# Editing a minibinder against a ribbon-helix-helix protein

The target is a ribbon-helix-helix domain-containing protein from Rhizobiaceae.

Target sequence: MINPPSTQPDSPERKVELDQTVDYAVQILVEEAHLVGWTRVEFLTAILDAANARLSAIEEERELEAGGN

Starting binder: SSAFEELGRRLLRKLRANAEGPNIRAILRITIEYIAELADHDFEDEEEKEDAAEITEEFIEILEDLAERDPKNSYVYKSLVRVLRRGLKRLQ

Predicted complex (target, then binder):
Amino acid sequence: MINPPSTQPDSPERKVELDQTVDYAVQILVEEAHLVGWTRVEFLTAILDAANARLSAIEEERELEAGGN
Amino acid sequence: SSAFEELGRRLLRKLRANAEGPNIRAILRITIEYIAELADHDFEDEEEKEDAAEITEEFIEILEDLAERDPKNSYVYKSLVRVLRRGLKRLQ
Repeated sequence: MINPPSTQPDSPERKVELDQTVDYAVQILVEEAHLVGWTRVEFLTAILDAANARLSAIEEERELEAGGN
Repeated sequence: SSAFEELGRRLLRKLRANAEGPNIRAILRITIEYIAELADHDFEDEEEKEDAAEITEEFIEILEDLAERDPKNSYVYKSLVRVLRRGLKRLQ
């Protein structure tokens, strides 16, 4: 379970906390993936692709709600 | 007696030293280095595997205690324990 934010949404420290939270989670996940046989590079590349795909899906949904094509 | 055991025991000593604060960044770095070595090492005999299992169990014990003593970071400690248990299963 990832730690919930302890900083306010409008504070300058929010981004620092987010980056650290994600960095810890990714480091641990990549090492687990490596332990079971994935190379670190291929796994990180897949994480990037998956993140981009999720962001694209969110943007497509917003366009459909706004009457986009 | 093996190169793996020597490295593992050195990392375990560093972990114990950093668990007193605790120093979360150092604990993460040390444990990830151990996990990486556990993943990369070619274990050829049962004695070597038994030594690795003992060291891995000591890592887990320290991290489980940290999860109790430092609840703000329990997610990190518990995540590391989960990965170490997976590594332990592969030795057995």

All structures and outcomes here are computed predictions, plausible but untested by experiment.

## Design 1: A to L at position 39, Y to F at 75, R to E at 82

How do these edits compare with the starting binder, the initial parent sequence?

Prediction: A large predicted loss, so the parent sequence stays. The model finds no reliable placement for this binder. Binder R82 had paired with target E32, so charge repulsion is a plausible cause.

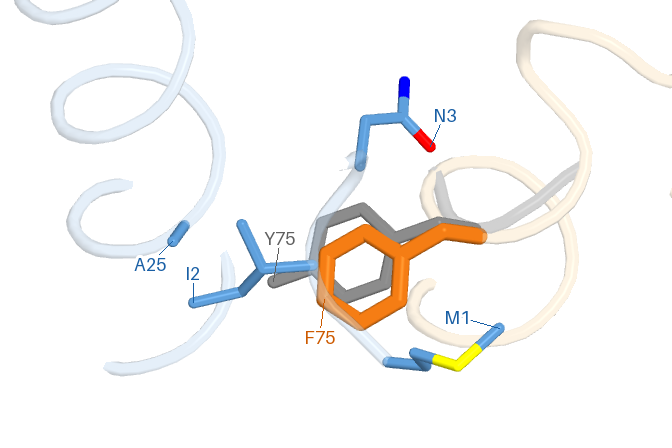
Y to F at position 75, overlaid on the earlier pose, with the old side chain gray, the new orange, and target M1, I2, N3 and A25 blue. Dashes in these pictures mark polar contacts in a single prediction; some don't hold up in repeat predictions, and the text doesn't count them.

## Design 2: I to F at position 24, L to F at 28, V to I at 76, R to Q at 90

What does added bulk on helices 2 and 4 do?

Prediction: Predicted affinity rises sharply, and this becomes the parent sequence. Binder F24 and I76 now rest against target Y24, while F28 spans target Y24, Q27 and I28. The larger side chains probably bury this hydrophobic patch better. Binder Q90 preserves a hydrogen bond to the target's L35 backbone.

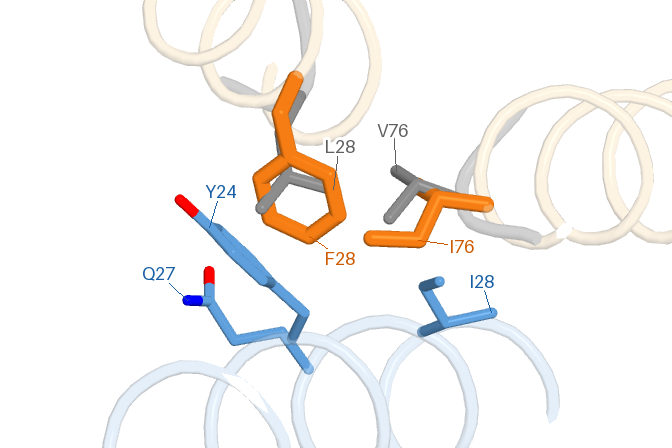
L to F at position 28 and V to I at 76, with target Y24, Q27 and I28.

## Design 3: A to S at position 36, A to G at 39, R to I at 86

Does replacing two alanines and an arginine matter?

Prediction: The design ranks higher, and its edits carry forward. Binder S36 gains a hydrogen bond to target R40, and binder I35 now meets target E31. These may offset the lost salt bridge to target E32, which I86 still touches.

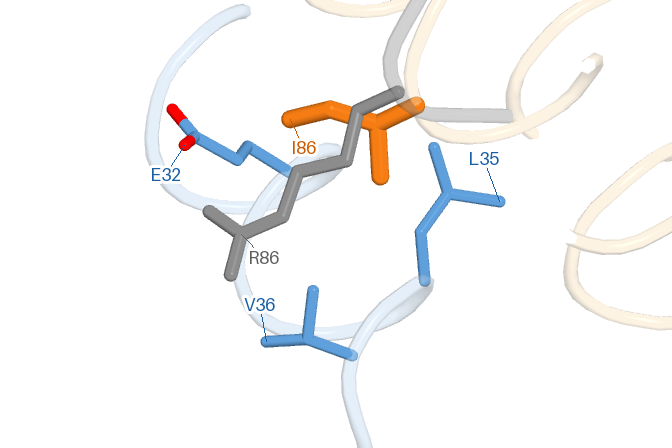
R to I at position 86, with target E32, L35 and V36.

## Design 4: G to V at position 21, D to E at 42, Y to N at 75

What follows from two loop edits and an amide on helix 4?

Prediction: A predicted gain makes this the parent sequence. Binder N75, N73 and S79 form hydrogen bonds with the target's I2 backbone, N3 and M1 backbone, respectively, possibly anchoring its N-terminal tail. Neither edited loop residue holds a target contact.

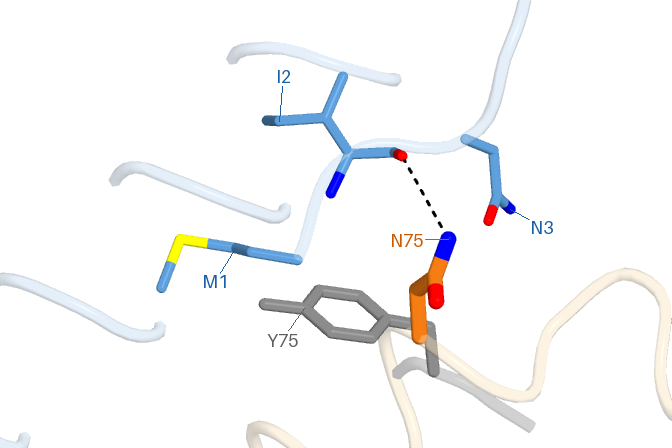
Y to N at position 75, with target M1, I2 and N3.

## Design 5: S to T at position 36, D to T at 40, N to A at 73, R to Q at 82

How do these polar sites respond?

Prediction: Predicted affinity falls steeply. Salt bridges to target R40 and E32 disappear, as do hydrogen bonds to target I2 and N3. Binder T36 switches to target E31, apparently without compensating.

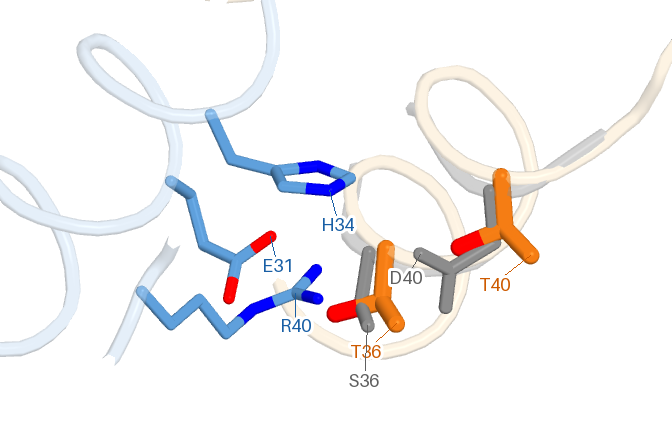
S to T at position 36 and D to T at 40, with target E31, H34 and R40.

## Design 6: F to L at position 24, I to R at 32, L to F at 38

What happens when helix 2 gains a charge?

Prediction: It ranks far lower. Binder R32 bonds with target Q27 and E31 but gives up isoleucine's contact with target I28. Covering that hydrophobic residue may matter more, though the accompanying edits could contribute.

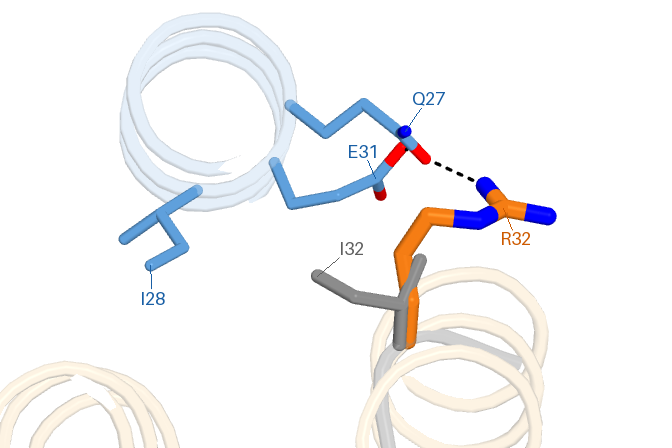
I to R at position 32, with target Q27, I28 and E31.

## Design 7: F to H at positions 24 and 28, R to Q at 82

Can histidine stand in for phenylalanine?

Prediction: By the model, this design is far less likely to bind. Both rings keep their neighbors, but polar histidine probably suits the patch around target Y24 poorly. The salt bridge to target E32 also goes.

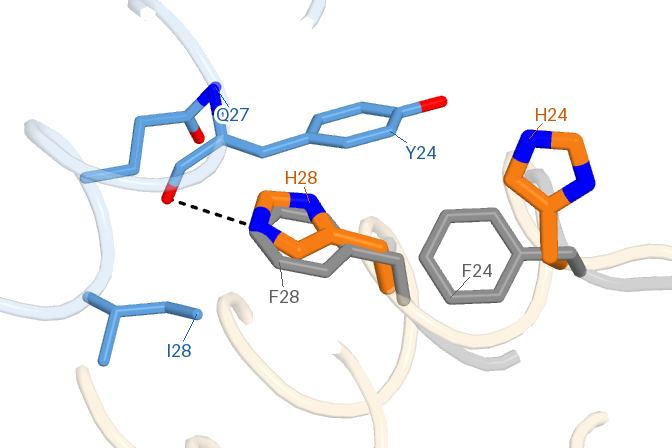
F to H at positions 24 and 28, with target Y24, Q27 and I28.

## Design 8: I to N at position 35, N to Y at 73, N to V at 75

What comes of adding one amide and removing two?

Prediction: The predicted loss is large. Binder Y73 and V75 lose the hydrogen bonds to the target's tail, which valine's side chain cannot form. Binder N35 scarcely reaches target E31.

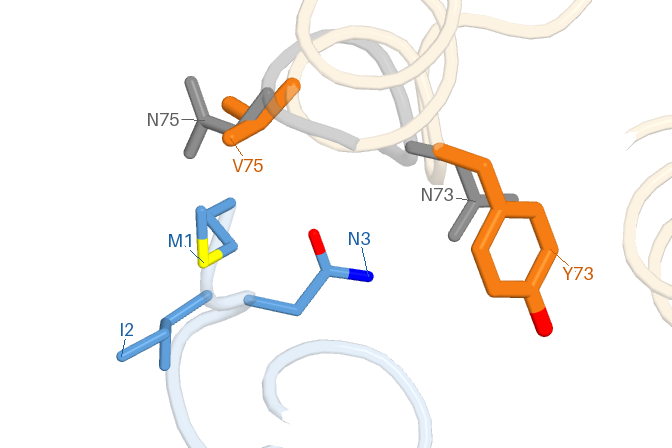
N to Y at position 73 and N to V at 75, with target M1, I2 and N3.

## Design 9: D to W at position 40, K to H at 72, R to Q at 82

How does the binder fare with fewer charges?

Prediction: Modelled affinity falls sharply. Binder W40 lies against target H34, seemingly a poor exchange for the salt bridges to target R40 and E32.

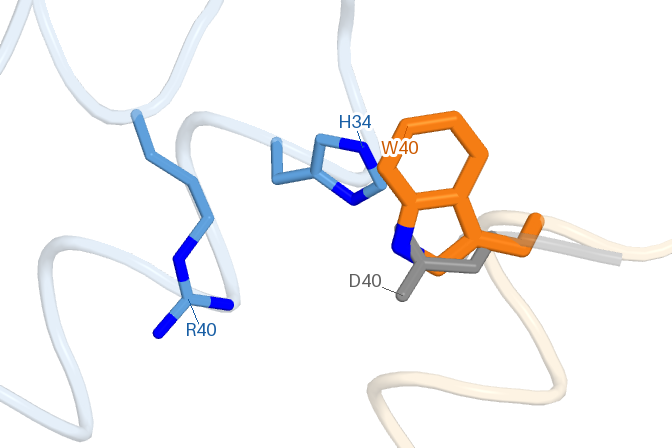
D to W at position 40, with target H34 and R40.

## Design 10: I to F at position 32, I to V at 76, I to M at 86

How do other hydrophobic residues compare with isoleucine?

Prediction: This combination ranks much lower. Binder F32 loses target I28, and the shorter V76 only grazes target N3, while M86 still meets target E32. Shape seems to count alongside hydrophobicity.

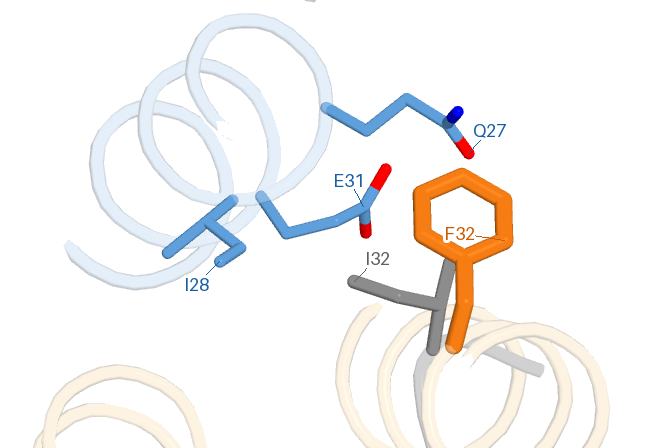
I to F at position 32, with target Q27, I28 and E31.

## Design 11: F to L at position 24, R to Q at 25, I to V at 76

What do smaller side chains do here?

Prediction: Predicted affinity falls. Binder L24 still touches target Y24, but V76 loosens from target N3 and binder I32 loses target E31, suggesting a slacker fit.

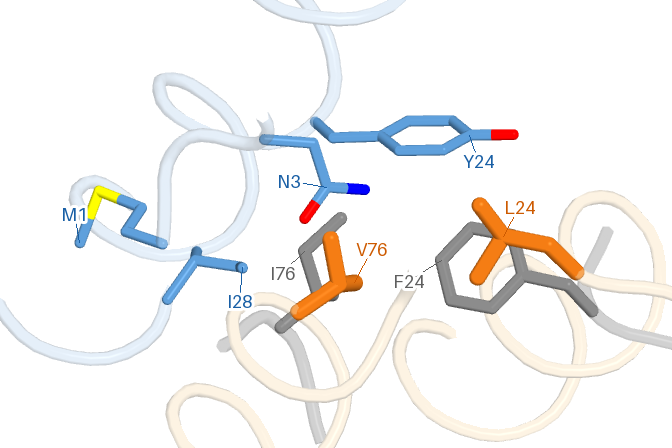
F to L at position 24 and I to V at 76, with target M1, N3, Y24 and I28.

## Design 12: F to L at position 28, I to K at 32, S to A at 36, Q to R at 90

What if three starting residues return alongside a lysine?

Prediction: A large predicted loss follows. Binder L28 and K32 both miss target I28, probably leaving it less buried. Binder A36 lacks the hydroxyl that bonded to target R40.

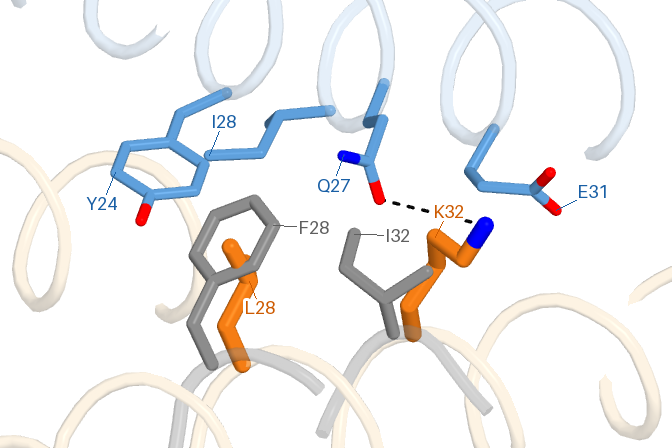
F to L at position 28 and I to K at 32, with target Y24, Q27, I28 and E31.

## Design 13: R to F at position 25, D to E at 40, L to F at 80, R to K at 82

How do two new rings and two charge-preserving edits fare?

Prediction: The design ranks lower. Binder E40 and F80 keep their partners, but K82 no longer bridges to target E32, perhaps lacking arginine's reach. Contacts from binder I35 and I76 also lapse.

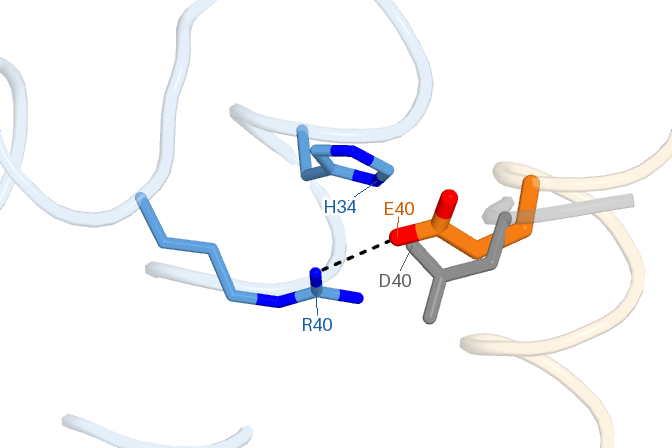
D to E at position 40, with target H34 and R40.

## Design 14: D to E at position 40, V to I at 83, I to T at 86

Do modest size changes register?

Prediction: Binding is much less likely, by the model. Binder I83 reaches target I28 while L80 loses it, and T86 shifts from target E32 to L35. These exchanges do not readily explain so large a drop.

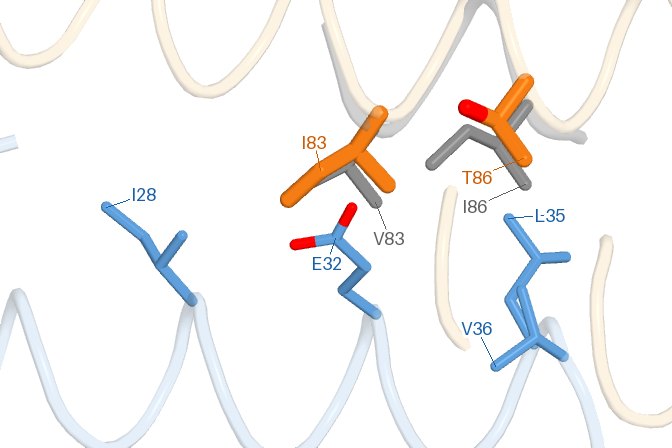
V to I at position 83 and I to T at 86, with target I28, E32, L35 and V36.

## Design 15: S to D at position 79, R to Q at 82, Q to D at 90

What does a more acidic helix 4 bring?

Prediction: It brings a predicted loss. Hydrogen bonds to the target's M1 and L35 backbone vanish, along with the bridge to target E32. Added negative charge may also disfavor this acidic face.

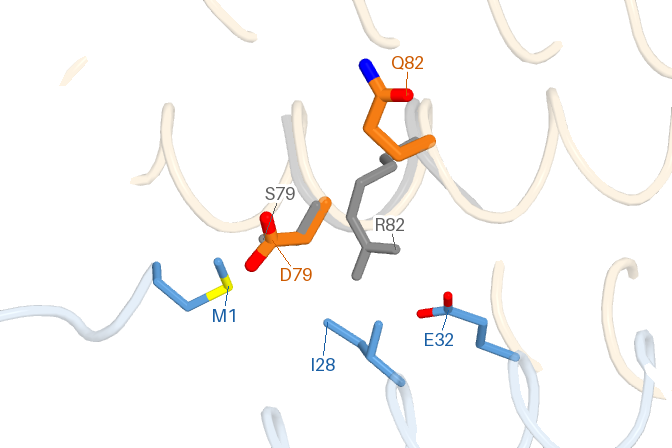
S to D at position 79 and R to Q at 82, with target M1, I28 and E32.

## Design 16: F to N at position 28, S to Q at 79, G to D at 87

How do two amides and an acid fit these helices?

Prediction: The design ranks far lower, with no dependable bound structure. Removing the ring that covered target Y24 and I28 is one possible cause.

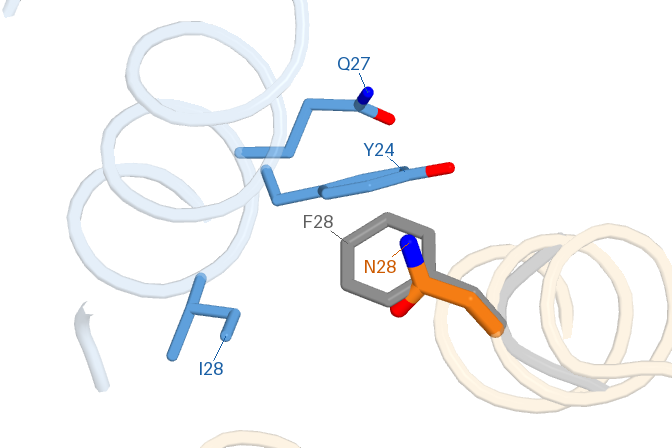
F to N at position 28, overlaid on the earlier pose, with target Y24, Q27 and I28.

## Design 17: I to V at position 32, K to R at 72, S to D at 79

What results from two conservative edits and an acid?

Prediction: Expected affinity falls. Binder V32 only brushes the target helix, and all hydrogen bonds to the target's tail are lost. Either could contribute.

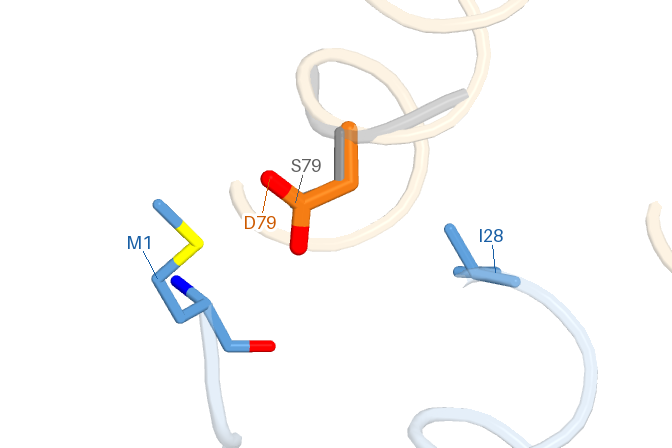
S to D at position 79, with target M1 and I28.

## Design 18: A to E at position 17, E to K at 68, N to L at 75, Q to K at 90

What happens with one edit in each helix?

Prediction: Predicted affinity is essentially unchanged, and the parent sequence stays. Binder E17 and K68 make no lasting target contact. Binder L75 and K90 give up hydrogen bonds to the target backbone, suggesting those bonds are dispensable here.

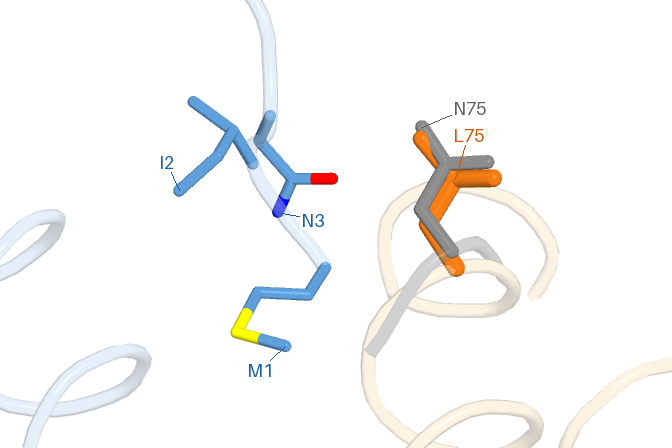
N to L at position 75, with target M1, I2 and N3.

## What this target wants from a binder

Design 4, which also carries the edits of designs 2 and 3, is the best overall and ranks far above the start.

Final binder: SSAFEELGRRLLRKLRANAEVPNFRAIFRITIEYISELGDHEFEDEEEKEDAAEITEEFIEILEDLAERDPKNSNIYKSLVRVLRIGLKQLQ

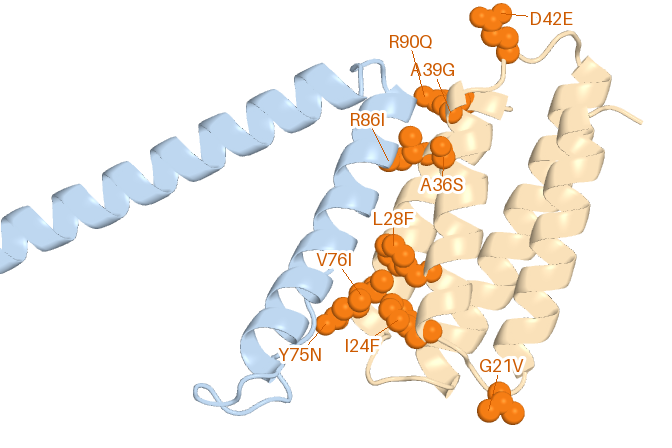
The final complex, with the target pale blue, the binder pale orange and side chains changed from the start as orange spheres.

Because edits came in groups, each position's role is inferred. The predictions favor hydrophobic cover over target Y24 and I28 from binder F24, F28, I32 and L80, flanked by binder I35, V83 and I86. Around this core, they favor binder R82 opposite target E32, and binder S36 and D40 opposite target R40. The target's tail is best met by small polar side chains at binder positions 73 and 79, with isoleucine at 76. Positions 75 and 90 appear more tolerant.

The predictions disfavor polar or smaller residues at binder positions 24 and 28, any tested replacement of I32 or R82, and an acid at 79.